# Side-chain swaps in a minibinder against a PadR-family regulator

A tyrosine, followed in its helix by a proline, lay at the heart of the binding site, with a leucine nearby and several lysines around the rim. The site belonged to a transcription regulator PadR N-terminal domain-containing protein from Bacillota.

Target sequence: MIPSQMLKGVLEAAILKIIDNEETYAYLISQKLEEYGFGQISEGTIYPIILRLQKNKYIIGKSRPSPSGPKRKYYNLTDEGKIYLNEFKENWSKLNEAFYKLFTENDKEENNE

The starting minibinder, of 63 residues: MKLTKEELKVEHKKWFYLFWKAYGGNEPDDLNVLDDLGIFTNETLAQYIELMRDMYKWKIANQ

Computed backbone of the complex, before any changes:
Amino acid sequence: MIPSQMLKGVLEAAILKIIDNEETYAYLISQKLEEYGFGQISEGTIYPIILRLQKNKYIIGKSRPSPSGPKRKYYNLTDEGKIYLNEFKENWSKLNEAFYKLFTENDKEENNE
Amino acid sequence: MKLTKEELKVEHKKWFYLFWKAYGGNEPDDLNVLDDLGIFTNETLAQYIELMRDMYKWKIANQ
């Protein structure tokens, strides 16, 4: 299970990417996060993140009728959201590359011989 | 709109807390989003109030 401190700062991008793949709503986002291995992320945790993403104008929401249950808000990325997501992807790639170098070079046997 | 921004904020906080608890919220930092409600339009706040209220009532009715 990924520690919550480690998920801070990346769950927003994960949620953005899920919304970028398809117009969707919070329950399905929760299911997708678990499917990808982010862990059990409840709708109660997702909703504050959704509000922040909407505050920052990265997503827009539209209420739609449901065949069963209450209306749901479906989300799509704005242009600003797509730009932010692309920047995150590039920066995450740089971070992963940096860690890869660190773990392979510094984990090599450095004998103080 | 029928309610003022301040009345909508109060109503939003009420339904957010009920919804958040019912749908598995447990991180105190989640509540920080409530400090920024004034950034949203009255229409957006009303829509989220309706959503959270309806989702909460539906969960209670279907447990």

All structures and binding outcomes described here were computed, and none was measured in the laboratory.

In the starting model, the binder's first helix laid Phe16, Phe19 and Trp20 against target Pro48, Tyr47 and Gly44, respectively. Its second helix ran past target Pro48, Leu51 and Lys55, and its third reached from target Gln54 to the loop at Pro70. Each round altered the best design so far, called the template, and was judged against it.

## Round 1: glutamine in place of Gly25, phenylalanine in place of Trp58

Predicted affinity decreased sharply with glutamine in place of Gly25 and phenylalanine in place of Trp58. In the template, the binder's loop residue Gly25 grazed target Ser42 and Gly44, while Trp58, in the third helix, covered target Gly69 and Pro70. The variant could not be placed reliably on the target. The loop may have needed glycine's flexibility, or the smaller ring may have covered the proline poorly.

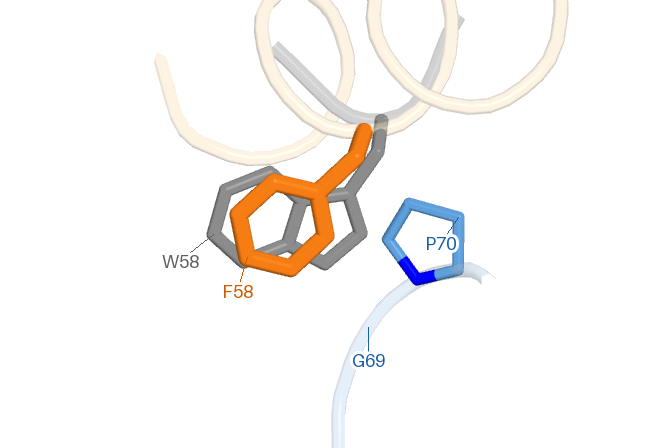
Phenylalanine (orange) in place of binder Trp58 (gray), overlaid on the template's pose beside target Gly69 and Pro70 (blue). The close-ups each come from a single predicted structure, whose polar contacts are dashed; the description keeps to bonds found in a majority of the models.

## Round 2: serine in place of Gly25, glutamate in place of Asp36

A variant with serine in place of Gly25 and glutamate in place of Asp36 ranked far worse. Asp36, in the binder's second helix, had formed a salt bridge with target Lys55, and no dependable pose showed whether the longer glutamate could do so. Both variants lacking Gly25 fared badly, which suggested a need for glycine, although neither changed it alone.

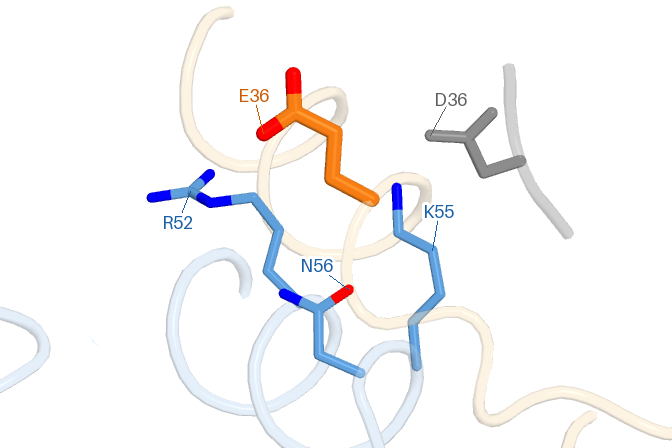
Glutamate in place of binder Asp36, overlaid on the template's pose near target Arg52, Lys55 and Asn56.

## Round 3: tyrosine in place of His12, valine in place of Asp30

Putting tyrosine in place of His12 and valine in place of Asp30 was computed to be unfavorable. His12, in the binder's first helix, had only brushed target Leu51, whereas Asp30, in the second, had rested on target Pro48. Valine might seem a natural partner for a nonpolar proline ring, but the modelled complex became uncertain, and neither swap could be singled out.

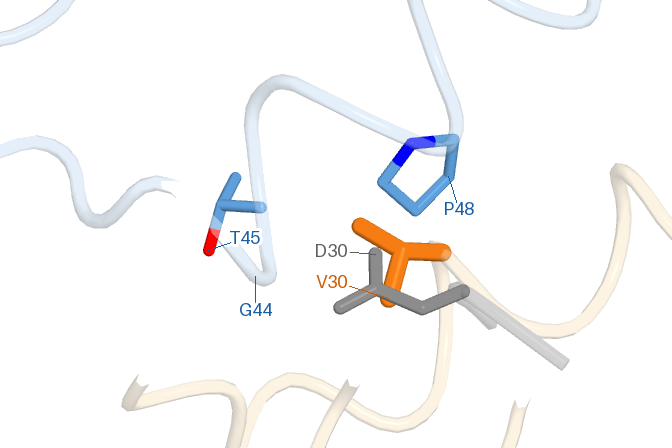
Valine in place of binder Asp30, with target Gly44, Thr45 and Pro48.

## Round 4: phenylalanine in place of Met52

With phenylalanine in place of Met52, predicted affinity increased greatly. The methionine, in the binder's third helix, had scarcely reached target Tyr47, but the new ring packed against both Tyr47 and Leu51 of the target. Elsewhere, binder Phe19 gained contact with target Glu43, and binder Val33 made a backbone hydrogen bond to target Lys55.

A broad, rigid ring probably filled the space over this hydrophobic patch better than a slender, flexible chain, burying more surface while giving up less freedom of motion. This variant became the template.

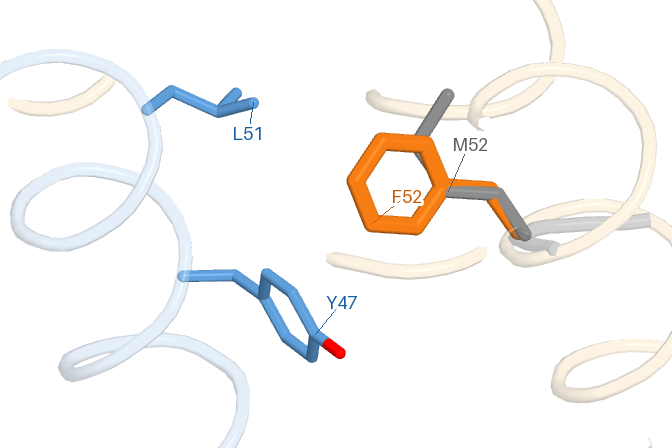
Phenylalanine in place of binder Met52, with target Tyr47 and Leu51.

## Round 5: asparagine in place of Asp35

Asparagine in place of Asp35 was expected to give a much weaker binder. This second-helix residue had no lasting contact with the target, yet removing its charge left the binder without a reliable placement. The interface contacts did not explain the result.

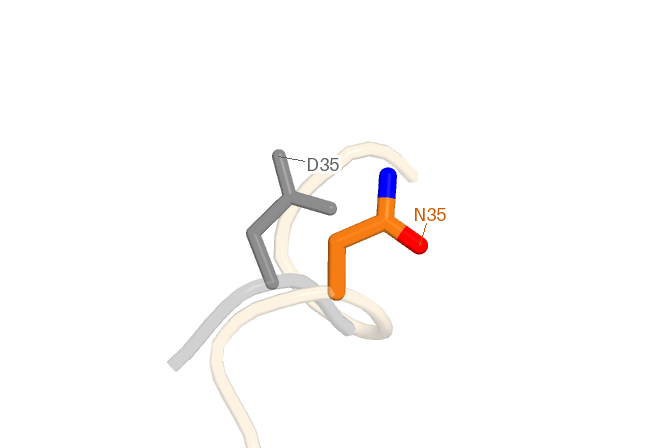
Asparagine in place of binder Asp35, with no target residue near enough to be drawn.

## Round 6: glutamine in place of Val33

Glutamine in place of Val33 ranked far worse than the template. From the second helix, the valine had pressed against target Pro48 and Leu51, with a backbone hydrogen bond to Lys55. No trustworthy pose emerged for the variant. A longer, polar side chain was probably ill suited to this nonpolar spot, since burying an amide without partners costs its hydrogen bonds to water.

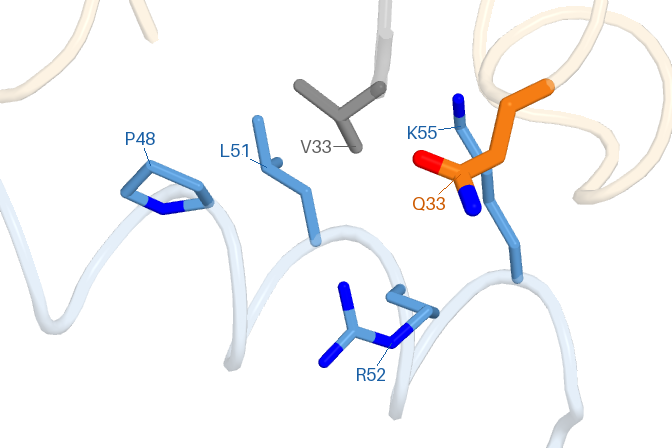
Glutamine in place of binder Val33, overlaid on the template's pose among target Pro48, Leu51, Arg52 and Lys55.

## Round 7: leucine in place of Asp30, histidine in place of Phe52

Together, leucine in place of Asp30 and histidine in place of Phe52 were computed to be strongly unfavorable. The old residues had covered target Pro48, Tyr47 and Leu51, and the new contacts could not be established. Histidine kept a ring at binder position 52, but a smaller, more polar one that plausibly matched the patch less well. The leucine could equally have been responsible.

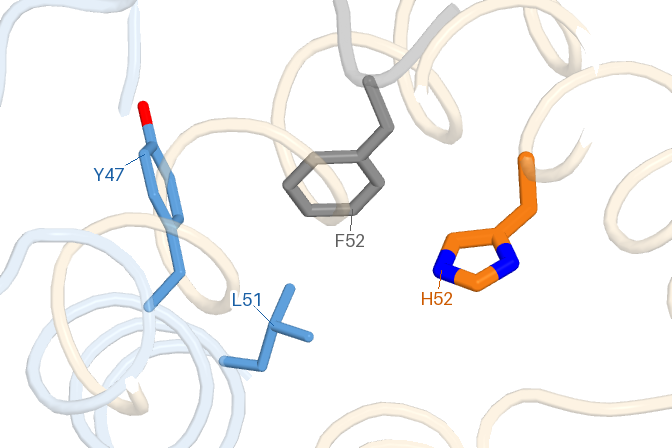
Histidine in place of binder Phe52, overlaid on the template's pose beside target Tyr47 and Leu51.

## Round 8: threonine in place of Asp30

Threonine in place of Asp30 brought a large decrease in predicted affinity. Like the aspartate, it rested on target Pro48, but binder Val33 lost its hydrogen bond to target Lys55, binder Ile39 left the same lysine, and binder Tyr48 left target Tyr47.

Valine, leucine and threonine at this position had all appeared in poorer variants, and this round isolated the effect. Aspartate often stabilizes the first turn of a helix, so it may have helped to hold the second helix in position.

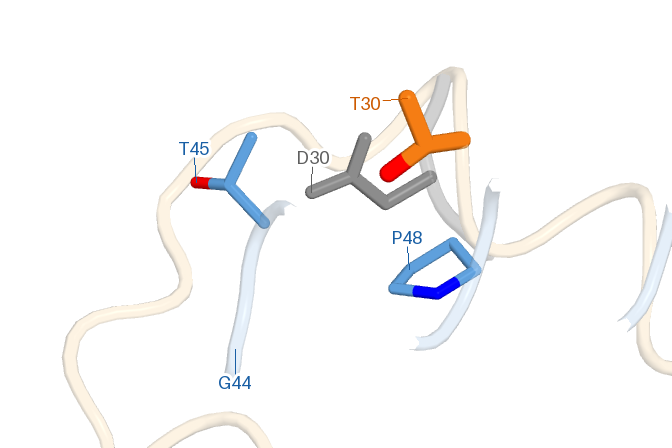
Threonine in place of binder Asp30, with target Gly44, Thr45 and Pro48.

## Round 9: aspartate in place of Glu27, glutamate in place of Ile39

A variant with aspartate in place of Glu27 and glutamate in place of Ile39 ranked better. The binder's loop residue Glu27 had merely skimmed target Ser4, whereas Asp27 formed a salt bridge with target Lys8, already a partner of binder Asp29. Glu39, in the second helix, lay against target Lys55 as the isoleucine had. Binder Val33 gained contact with target Arg52 but lost its hydrogen bond to Lys55.

Both swaps set negative charge near a target lysine, a likely source of the gain, though their shares could not be separated. Both joined Phe52 in the new template.

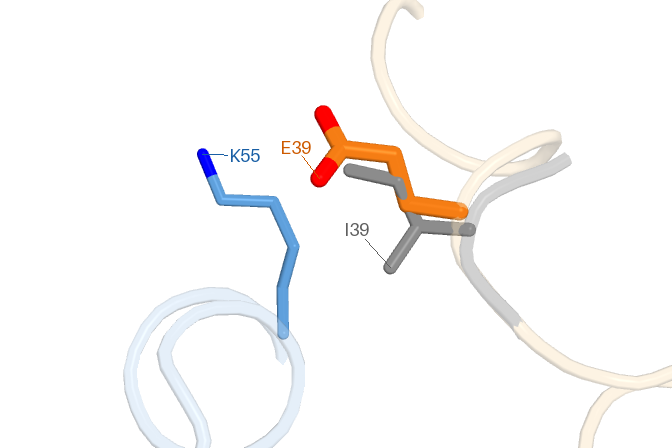
Glutamate in place of binder Ile39, with target Lys55.

## Round 10: phenylalanine in place of His12, tyrosine in place of Trp58

Predicted affinity was essentially unchanged by phenylalanine in place of His12 and tyrosine in place of Trp58. Phe12 turned a glancing contact with target Leu51 into real packing, while Tyr58 kept target Pro70 but gave up Gly69. Binder Phe19 gained target Gly44, binder Met55 exchanged target Arg72 for Tyr47, and binder Val33 lost target Pro48 and Arg52. Gains and losses may have cancelled, and the template was kept.

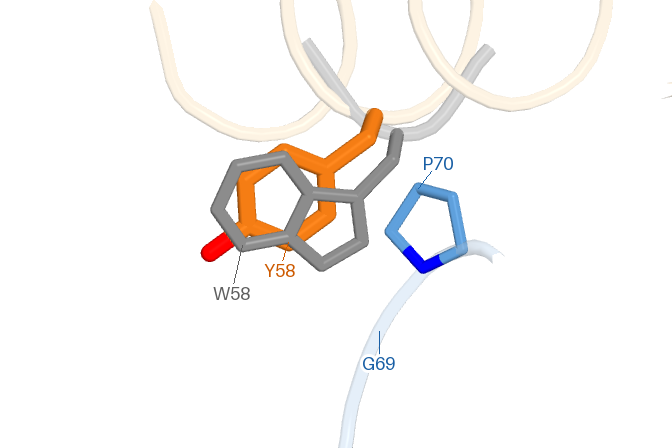
Tyrosine in place of binder Trp58, with target Gly69 and Pro70.

## Round 11: glutamate in place of Thr44, aspartate in place of Gln47

With glutamate in place of Thr44 and aspartate in place of Gln47, the design ranked about level with the template. Both sat in the third helix, where position 44 remained only lightly in touch with target Gln54. Asp47 replaced a hydrogen bond to target Lys73 with a salt bridge and also hydrogen-bonded to target Ser63, while binder Glu50 paired with target Lys71.

Binder Phe19 and Met55 shifted as in the previous round, and binder Asp54 left target Pro70. Exposed salt bridges often add little because water competes for the charges, which may have applied here. Neither swap was carried forward.

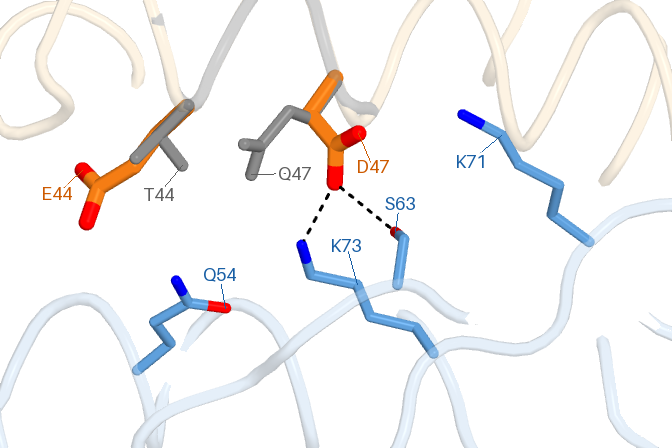
Aspartate in place of binder Gln47 and glutamate in place of Thr44, with target Gln54, Ser63, Lys71 and Lys73.

## Round 12: valine in place of Phe19, arginine in place of Phe52

A far weaker binder was expected from valine in place of Phe19 and arginine in place of Phe52. Both rings had lain against target Tyr47, with Phe19 also meeting target Glu43 and Phe52 meeting target Leu51. The variant found no convincing pose. Shrinking one side chain and charging the other probably dismantled the nonpolar cover around the tyrosine.

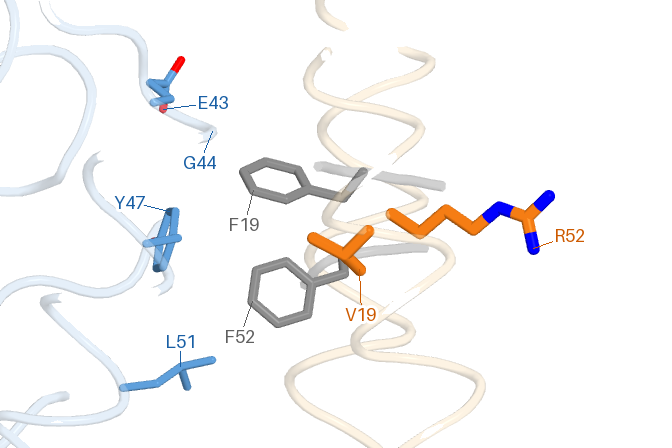
Valine in place of binder Phe19 and arginine in place of Phe52, overlaid on the template's pose with target Glu43, Gly44, Tyr47 and Leu51.

## Round 13: tyrosine in place of Gln47, isoleucine in place of Leu51

Tyrosine in place of Gln47 and isoleucine in place of the binder's Leu51 were computed to be highly unfavorable. The new tyrosine lay along target Lys73 and hydrogen-bonded to its backbone. However, where the third-helix leucine had packed against target Tyr47 and Lys73, isoleucine hardly reached Tyr47. Packing on target Arg52, Pro70 and Arg72 was also reduced, although binder Phe19 gained target Gly44 and binder Met55 gained target Tyr47. Isoleucine branches closer to the backbone and may have lacked the necessary reach, but its effect was not isolated.

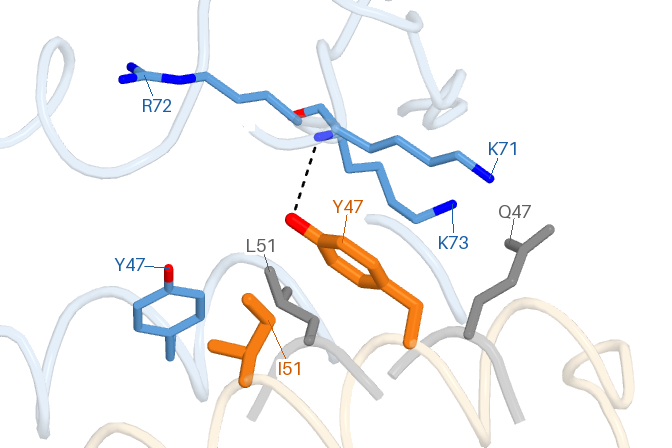
Isoleucine in place of binder Leu51 and tyrosine in place of Gln47, with target Tyr47, Lys71, Arg72 and Lys73.

## Round 14: phenylalanine in place of Gln47, alanine in place of Leu51

Predicted affinity decreased steeply with phenylalanine in place of Gln47 and alanine in place of binder Leu51. The pose was too uncertain to show new contacts. A phenylalanine side chain could not repeat glutamine's hydrogen bond to target Lys73, and alanine was probably too short to span target Tyr47 and Lys73. Either loss could have mattered.

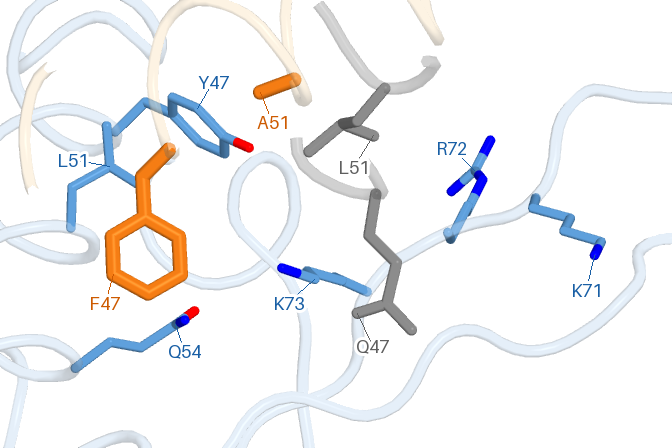
Alanine in place of binder Leu51 and phenylalanine in place of Gln47, with target residues including Tyr47 and Lys73.

## Round 15: aspartate in place of Gln47

On its own, aspartate in place of Gln47 ranked far worse. The glutamine had hydrogen-bonded to target Lys73, and although an acid might seem to suit that lysine, no reliable complex was obtained. The same swap had been tolerated alongside Glu44 in round 11. Its effect thus appeared to depend on context, in a way the contacts did not explain.

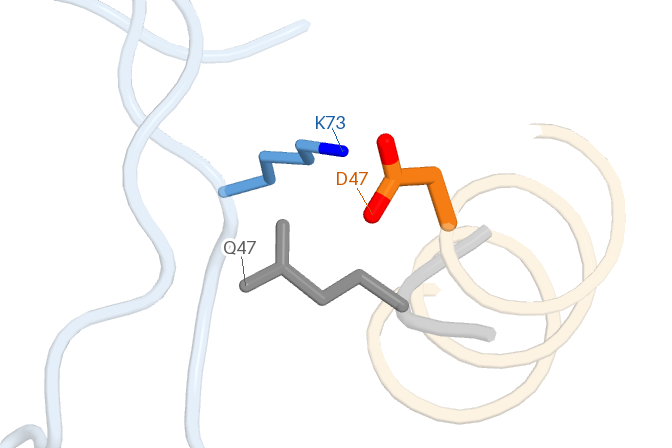
Aspartate in place of binder Gln47, with target Lys73.

## Round 16: valine in place of both Tyr48 and Met55

Valine in place of both Tyr48 and Met55 was expected to weaken binding greatly. From the third helix, Tyr48 had packed against target Tyr47, Leu51, Gln54 and Lys73 and hydrogen-bonded to Gln54 and Tyr75. Binder Met55 had reached target Pro70 and Arg72. The variant's placement was unresolved, presumably because short valines could supply neither the reach nor the hydroxyl of the old side chains.

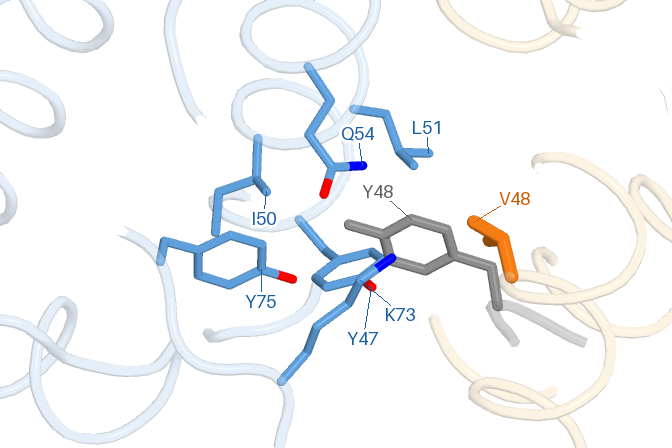
Valine in place of binder Tyr48, with target Tyr47, Ile50, Leu51, Gln54, Lys73 and Tyr75.

## Round 17: glutamate in place of Thr44

Glutamate in place of Thr44 left predicted affinity about where it was. The threonine had lightly touched target Gln54, and the glutamate formed a hydrogen bond to it. That bond perhaps only repaid the cost of ordering a flexible, well-hydrated side chain. The swap was not kept.

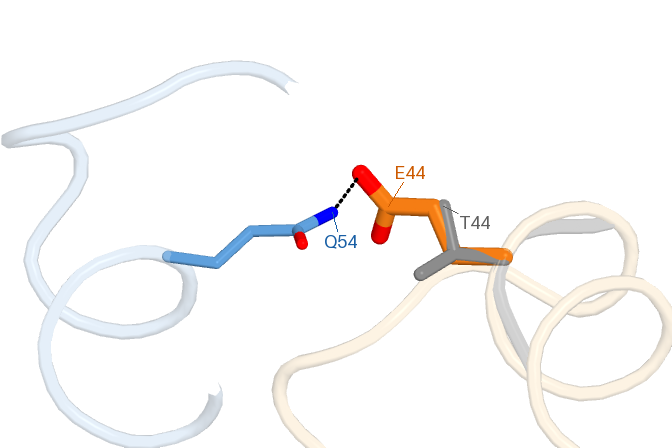
Glutamate in place of binder Thr44, with target Gln54.

## The design with Asp27, Glu39 and Phe52

The best design overall was the template from round 9. It ranked far better than the start, and its interface was predicted with confidence.

Final sequence: MKLTKEELKVEHKKWFYLFWKAYGGNDPDDLNVLDDLGEFTNETLAQYIELFRDMYKWKIANQ

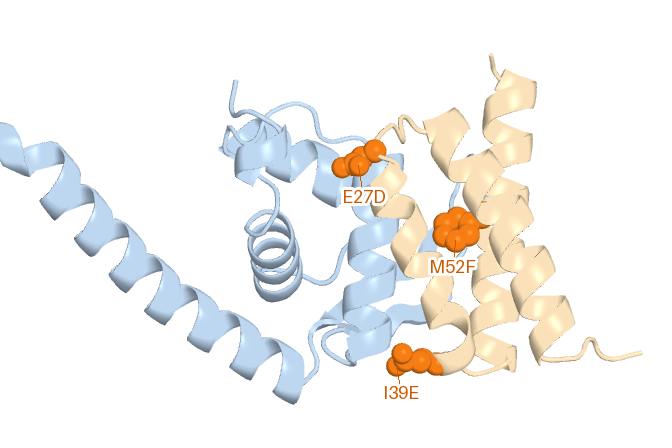
The whole final complex, with the target pale blue, the binder pale orange and the side chains that differ from the start as orange spheres.

## What the predictions favored

The predictions favored nonpolar cover over target Tyr47, Pro48 and Leu51, supplied by binder Phe16, Phe19, Val33, Tyr48, Leu51 and Phe52. Single swaps supported a large hydrophobic ring at position 52 and a compact nonpolar residue at 33. The case for aromatic rings at 19 and 48 and leucine at 51 rested on contacts and paired swaps.

Around this core, the models favored acidic side chains facing target lysines, with binder Asp27 and Asp29 at Lys8 and binder Asp36 and Glu39 at Lys55. Opposite target Lys73, however, neutral Gln47 was the safer choice, and extra polar contacts from binder positions 44 and 47 brought no predicted gain.

The changes to avoid, by these predictions, were shrinking the core side chains or making them polar, and replacing binder Asp30, Asp35 or possibly Gly25, whose apparent importance exceeded their sparse contact with the target.